The target is a PilZ domain-containing protein from Ectothiorhodospira, or possibly a single domain of it. The site combines strands with neighbouring loops, and the binder is a 63-residue minibinder.

Target sequence: MNMGMDEKRDFQRLQVDHPVRVKELDSGREHQGLGRDLSPNGLSFYLDDPLPVGMQLAVAIEPIKALVAPLNAEVEVLRVDPEGLGYVVATKIQRML

Starting binder: QSRSEIERFEFEVNQGRERVRFVFDPDRDLAGFSREQRRVLIQAILLLMARNGVDPPEELLAQ

Every structure here is a model, and every gain, loss or tie is a computational estimate, with nothing measured. Each design makes a pair of swaps in the binder and is compared with the best design so far, initially the starting sequence.

## Positions 41 and 50

Which way does binding move with p.Leu41Ala and p.Ala50Asp? Up, in the prediction.

The starting binder has no reliable placement on the target. Now its Asp50, in helix 2, hydrogen-bonds to target His18 and the backbone of Ile64 and Lys65, and rests against Pro63 and Ile64. A carboxylate suits backbone NH groups, so it may anchor this loop. Binder Ala41 only grazes target Pro40, though its share of the gain is unknown. Both swaps carry forward.

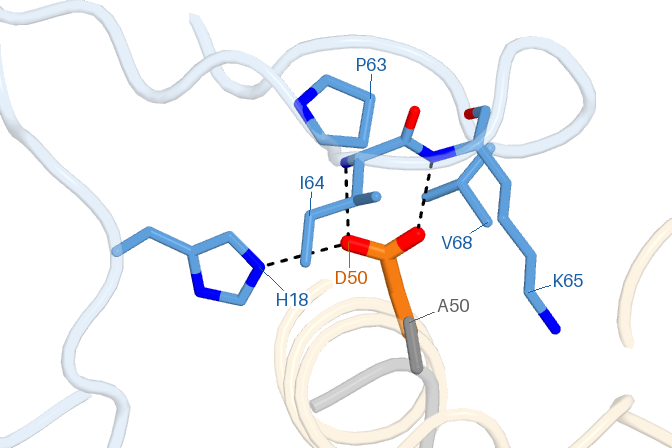
The p.Ala50Asp swap near target His18, Ile64 and Lys65, with the old side chain gray, the new one orange and target residues blue. Each close-up shows one of several predicted models, with close polar atoms joined by dashes; some don't hold up in repeat predictions, and the text doesn't count them.

## Positions 45 and 48

Is binding worse or better with p.Ile45Thr and p.Leu48Trp? Neither; it is predicted to stay about level.

Binder Thr45 meets target Phe11 as isoleucine did. Trp48 keeps leucine's contact with target Leu14 and adds Arg9, while binder Phe22 loses target Phe11. The gain and loss may cancel. Neither swap is kept.

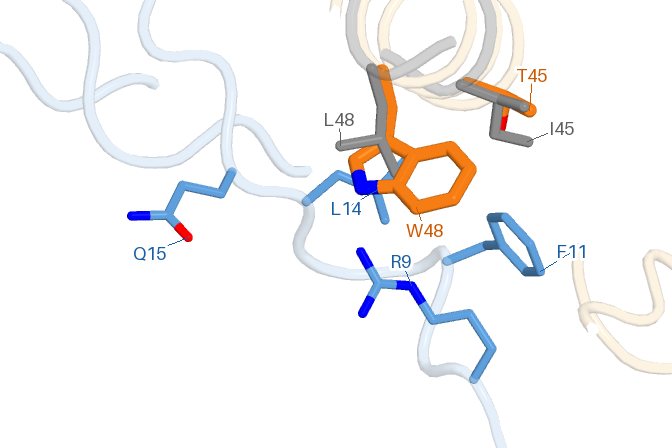
The p.Leu48Trp and p.Ile45Thr swaps beside target Arg9, Phe11 and Leu14.

## Positions 50 and 55

What do p.Asp50Asn and p.Asp55Trp do to binding? They are predicted to weaken it.

The binder can no longer be placed with confidence. Its Asp50 had held target His18 and the Ile64–Lys65 backbone, and its Asp55 had formed a salt bridge with Lys65. Both swaps remove negative charge near that loop, so either could be responsible. The aspartates stay.

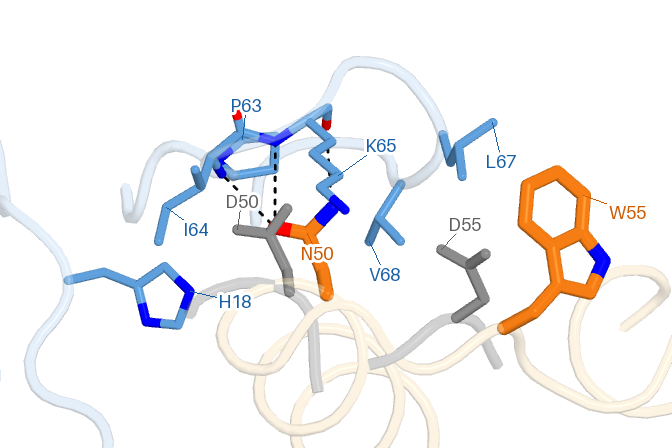
The p.Asp50Asn and p.Asp55Trp swaps near target His18, Ile64 and Lys65.

## Positions 45 and 51

Which binds more strongly, the design with p.Ile45Val and p.Arg51Gln or the best design so far? The new design, by a wide predicted margin.

Binder Arg51 lay against target Asp17 and His18, forming a salt bridge with Asp17. Gln51 instead hydrogen-bonds to the backbone of Gln15 and Asp17 and nestles against Val16 and His18. An amide both donates and accepts hydrogen bonds, which may fit this loop better than a long, charged side chain.

Binder Val45 retains target Phe11. Elsewhere, binder Ala41 gains target Phe11 and Arg39 gains target Met96, while binder Phe11 and Val40 lose target Phe11 and Leu38, respectively. Both swaps carry forward.

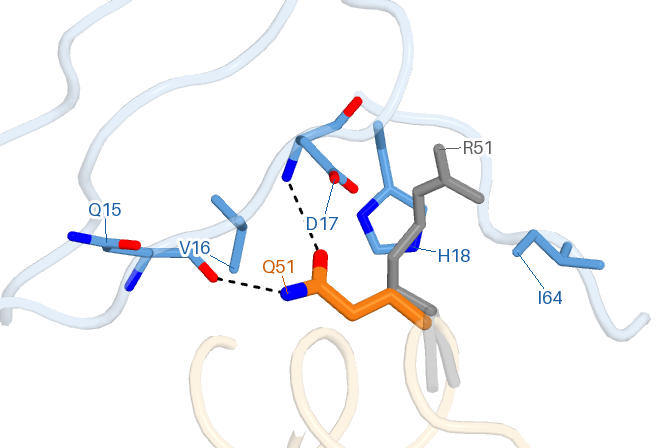
The p.Arg51Gln swap beside target Gln15, Val16, Asp17 and His18.

## Positions 39 and 47

What's the verdict on p.Arg39Asn and p.Leu47Trp? Unfavorable: much weaker predicted binding.

Binder Leu47 sat among target His18, Ile61, Pro63 and Leu71. Tryptophan also reaches Leu38 and Glu62, but the binder shifts, suggesting the ring is too large. Binder Phe33 and Gln37 leave target Pro40, and Glu36 loses its hydrogen bond to the target's Met96 backbone. Binder Asn39 hardly reaches Met96, where arginine had rested. New contacts around target Leu14 and Gln15 do not appear to compensate, and the pair is dropped.

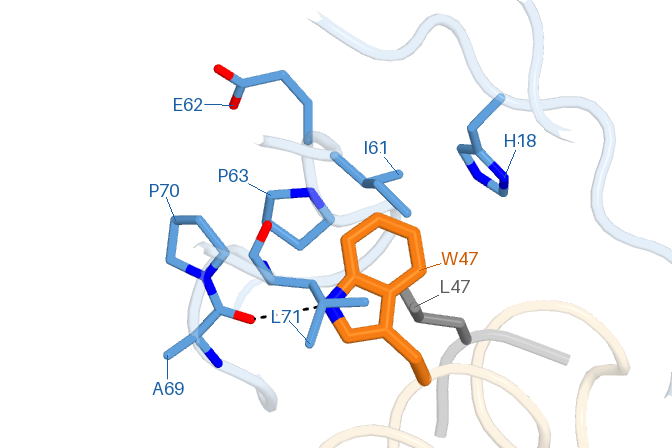
The p.Leu47Trp swap among target His18, Ile61, Pro63 and Leu71.

## Positions 16 and 17

In which direction do p.Gly16Asn and p.Arg17Gly move binding? Neither way, according to the model.

These binder loop positions make no lasting contact with the target before or after, which probably explains the tie. The original residues stay.

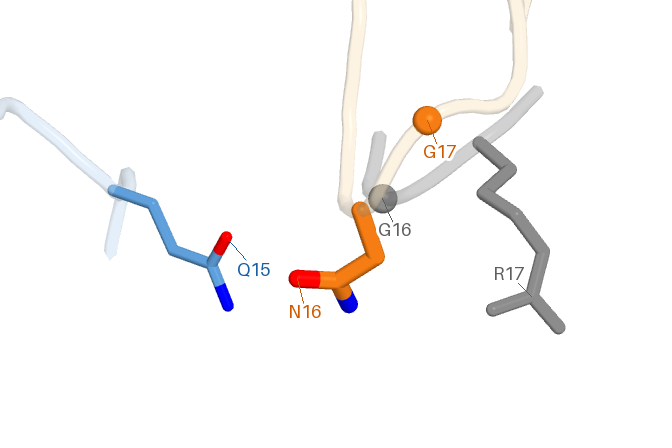
The p.Gly16Asn and p.Arg17Gly swaps, shown with target Gln15.

## Positions 37 and 44

Do p.Gln37Ile and p.Ala44Gly make binding worse or better? Worse, in the prediction.

Binder Ile37 touches target Pro40 as glutamine did. Ala44, however, had pressed against target Leu38, and glycine only brushes Leu38 and Leu14. Removing the methyl may leave a gap and loosen the helix. Binder Leu48 also loses target Leu14, although Ala41 and Gln43 pick up target Pro40 and Met96, respectively. Neither swap is kept.

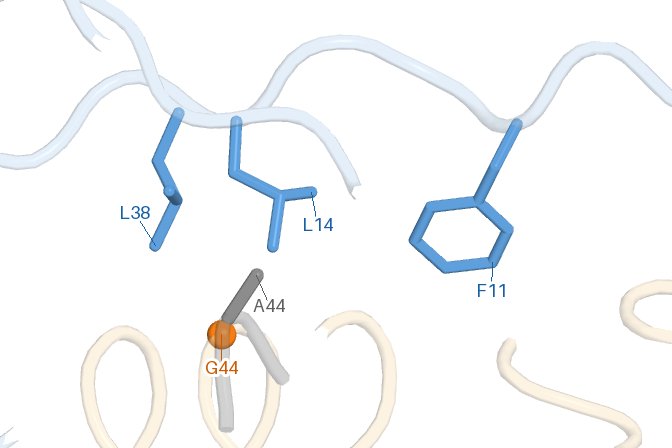
The p.Ala44Gly swap near target Phe11, Leu14 and Leu38.

## Positions 46 and 51

How do p.Leu46Val and p.Gln51Ser affect binding? They weaken it sharply in the model.

Binder Ser51 loses glutamine's hydrogen bonds to the target's Gln15 and Asp17 backbone and only skims Asp17, His18 and Ile64. It is polar, but probably too short. Binder Val46 sits closer to target Val68 than leucine did, and binder Asp50 and Pro56 also gain that contact. The pair is set aside.

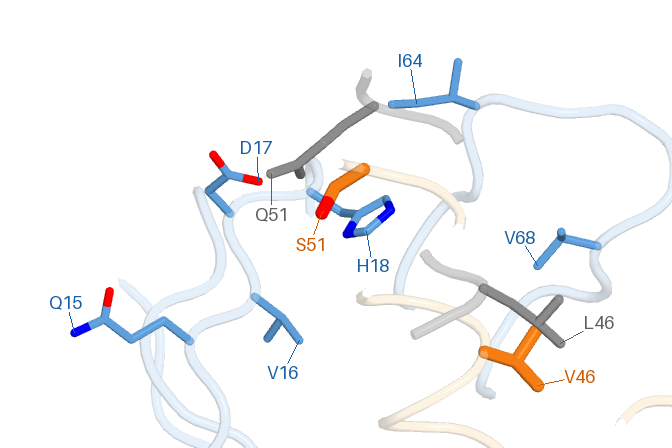
The p.Gln51Ser and p.Leu46Val swaps near target Gln15, Asp17, His18 and Val68.

## Positions 33 and 50

How does the design with p.Phe33Ile and p.Asp50Thr rank against the best design so far? Its predicted binding is far weaker.

No dependable placement emerges. Binder Phe33 had covered target Phe11 and Pro40, and isoleucine lacks its flat ring. Threonine lacks the carboxylate that Asp50 presented to target His18 and the Ile64–Lys65 backbone. Alanine, asparagine and threonine at 50 have each accompanied an uncertain placement, which points to aspartate without isolating it. Both original residues remain.

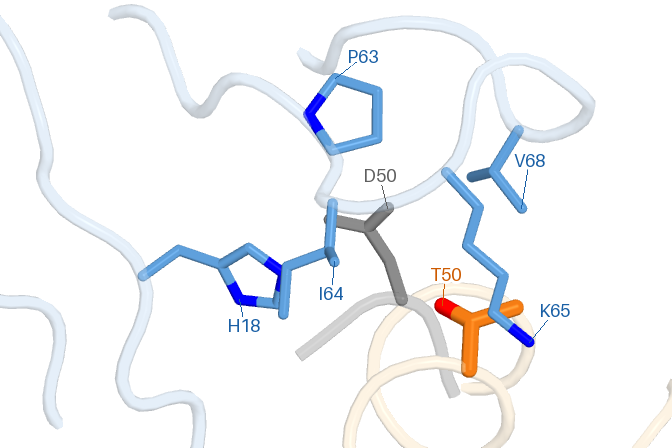
The p.Asp50Thr swap near target His18, Pro63, Ile64 and Lys65.

## Positions 22 and 51

Where do p.Phe22Asn and p.Gln51Met leave binding? Much weaker, by the computed estimate.

Binder Met51 still lies against target Val16 and His18, but cannot reproduce the amide's backbone hydrogen bonds. Binder Phe22 had met target Leu14, whereas asparagine just grazes target Phe11. The binder shifts: its Ala41 and Leu46 gain target Pro40 and Val68, respectively, but its Leu47 loses contact with target His18 and its Asp50 loses the hydrogen bond there. Either swap could drive this, and neither is kept.

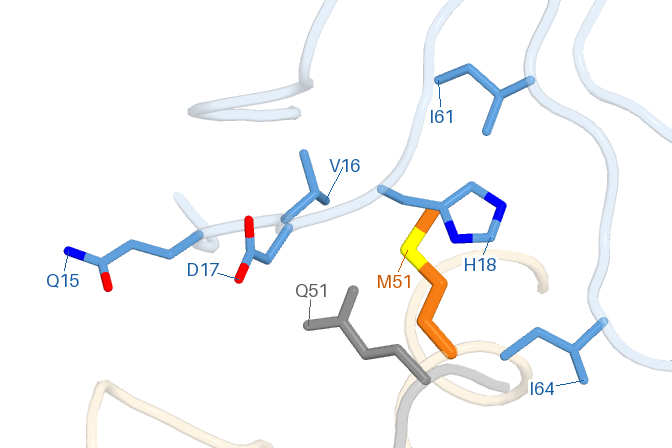
The p.Gln51Met swap beside target Gln15, Val16, Asp17 and His18.

## Positions 46 and 51 again

Which way does binding go with p.Leu46Val and p.Gln51His? Steeply down, in the prediction.

Binder His51 touches target Asp17 and His18 but lacks glutamine's backbone hydrogen bonds, perhaps because a rigid ring cannot adopt the same geometry. Binder Val46 again tightens the contact with target Val68, joined by Asp50. Valine accompanies both serine and histidine at 51, so it may share the blame. Leu46 and Gln51 stay.

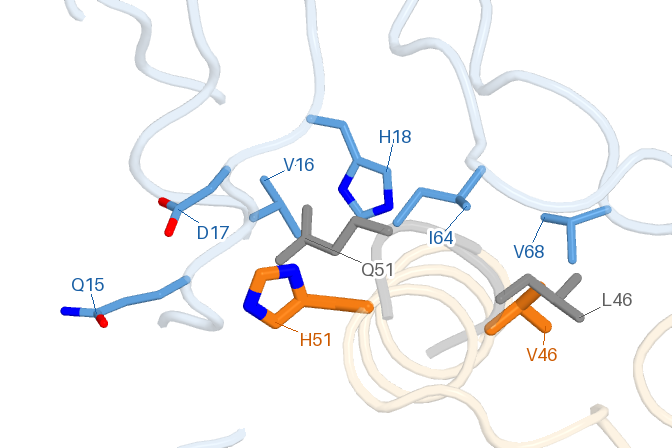
The p.Gln51His and p.Leu46Val swaps near target Asp17, His18 and Val68.

## Positions 55 and 56

Is binding better or worse with p.Asp55Trp and p.Pro56Val? It is predicted to be far worse.

Binder Asp55's salt bridge with target Lys65 becomes a glancing tryptophan contact. Pro56 had rested on target Leu67, while valine only brushes Lys65 and Val68. Losing both a charge pair and proline's rigidity may unsettle this binder loop. Farther off, binder Glu36 gains target Arg95 and Val40 loses target Ile93. The pair is dropped.

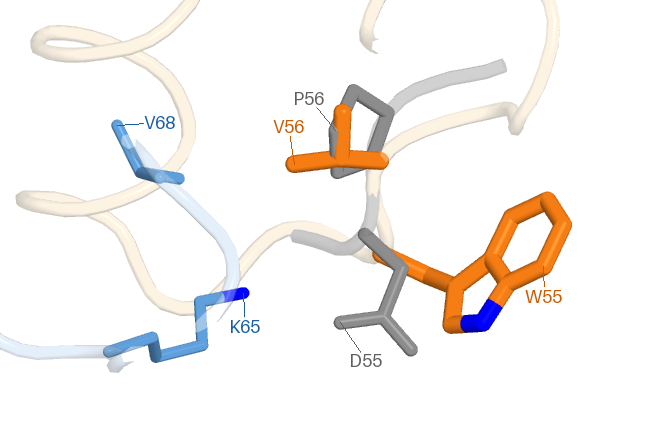
The p.Asp55Trp and p.Pro56Val swaps near target Lys65 and Val68, with the old binder laid onto the new pose.

## Positions 31 and 48

What happens to binding with p.Ala31Asp and p.Leu48Met? It weakens in the model.

Binder Met48 meets target Leu14 just as leucine did, and position 31 has no sustained target contact either way. The contacts don't explain this result. Neither swap carries forward.

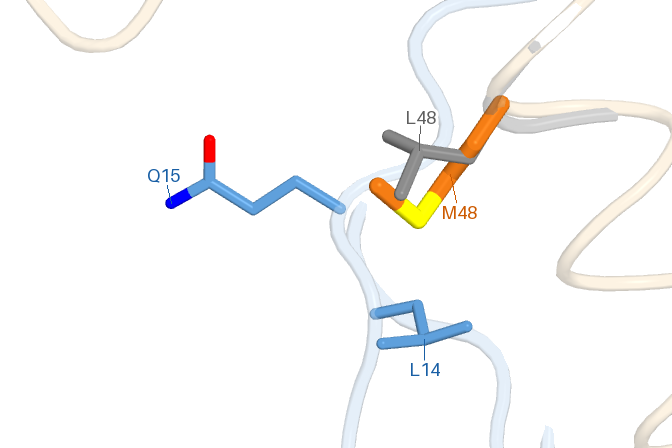
The p.Leu48Met swap beside target Leu14 and Gln15.

## Positions 39 and 47 again

Which is stronger, the best design so far or one with p.Arg39Tyr and p.Leu47Trp? The best design so far, by a large computed margin.

The new binder has no trustworthy placement. Both designs with Trp47 fare badly, consistent with limited room among target His18, Ile61, Pro63 and Leu71. Both also replace binder Arg39, which lay on target Met96, so the causes remain entangled. Arg39 and Leu47 stay.

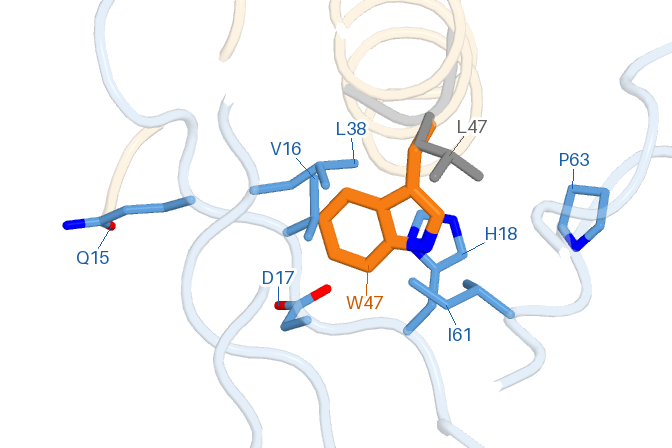
The p.Leu47Trp swap near target His18, Ile61 and Pro63, with the variant laid onto the earlier design's pose.

## Positions 21 and 36

What's the call on p.Arg21Pro and p.Glu36Gln? Favorable: stronger predicted binding.

Binder Glu36 hydrogen-bonded to the target's Met96 backbone. Glutamine keeps that bond, adds the Gln94 backbone and lies against Arg95 and Met96. Unlike a carboxylate, its amide can donate a hydrogen bond, which plausibly suits this strand. Binder Gln43 also gains target Met96. Position 21 stays clear of the interface, though proline could act through the fold. Both swaps carry forward.

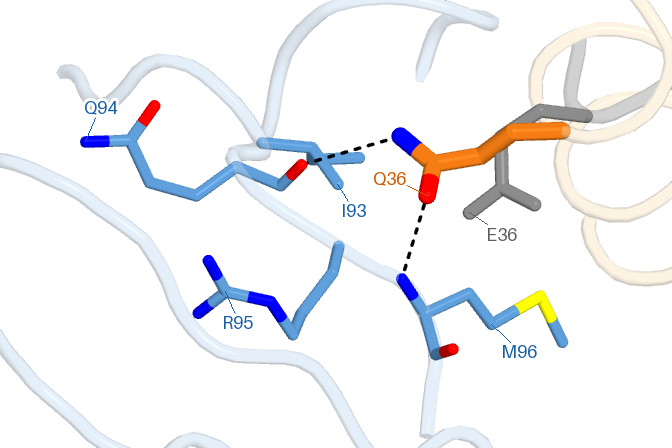
The p.Glu36Gln swap beside target Gln94, Arg95 and Met96.

## Positions 16 and 22

Which way do p.Gly16Asn and p.Phe22Ile take binding? Down, in the prediction.

Binder Ile22 meets target Met3 in place of phenylalanine's partner Leu14, and binder Pro56 and Leu61 both lose target Leu67. Asn16 still makes no lasting contact and was part of an earlier neutral pair, so losing the aromatic ring is the likelier cause. Neither swap is kept.

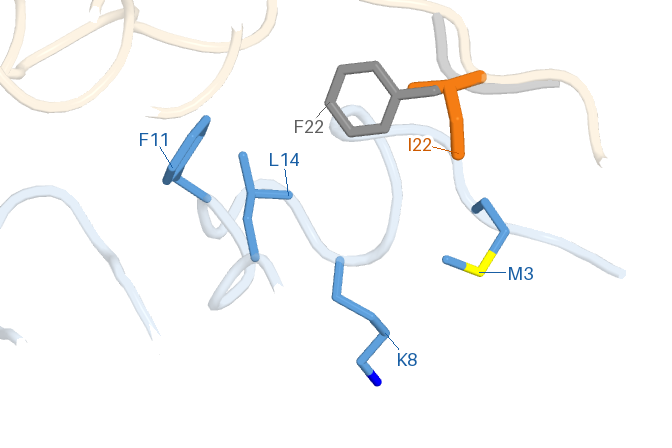
The p.Phe22Ile swap near target Met3, Phe11 and Leu14.

## What this target wants

The best design overall carries p.Arg21Pro, p.Glu36Gln, p.Leu41Ala, p.Ile45Val, p.Ala50Asp and p.Arg51Gln. It has a confidently modelled interface and is predicted to bind far better than the start.

Final binder: QSRSEIERFEFEVNQGRERVPFVFDPDRDLAGFSRQQRRVAIQAVLLLMDQNGVDPPEELLAQ

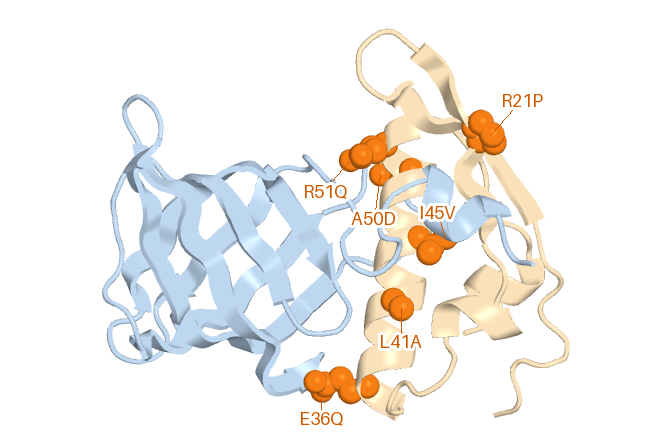
The final complex, with the target pale blue, the binder pale orange and side chains that differ from the start as orange spheres.

The predictions favor a binder whose helix 2 offers polar side chains to the target's backbone: Asp50 for Ile64 and Lys65, plus the nearby His18; Gln51 for Gln15 and Asp17; and Gln36 for Gln94 and Met96. Binder Gln43 also bonds to the target's Ala69 backbone, and Asp55 supplies a negative partner for target Lys65.

Between these points, they favor modest nonpolar side chains: binder Leu47 among target His18, Ile61, Pro63 and Leu71; Ala44 on target Leu38; Ala41 and Val45 on target Phe11; and Val40 on target Pro40, Ile93 and Met96. Around the helix, binder Phe22 covers target Leu14, Phe33 covers target Phe11 and Pro40, and Pro56 rests on target Leu67.

Because swaps came in pairs, individual preferences remain inferences. Still, the predictions argue against bulk at binder position 47, glycine at 44, removing the charges at 50 and 55, losing the rings at 22 and 33, or replacing Gln51 with a side chain that touches the target's loop without hydrogen-bonding to its backbone.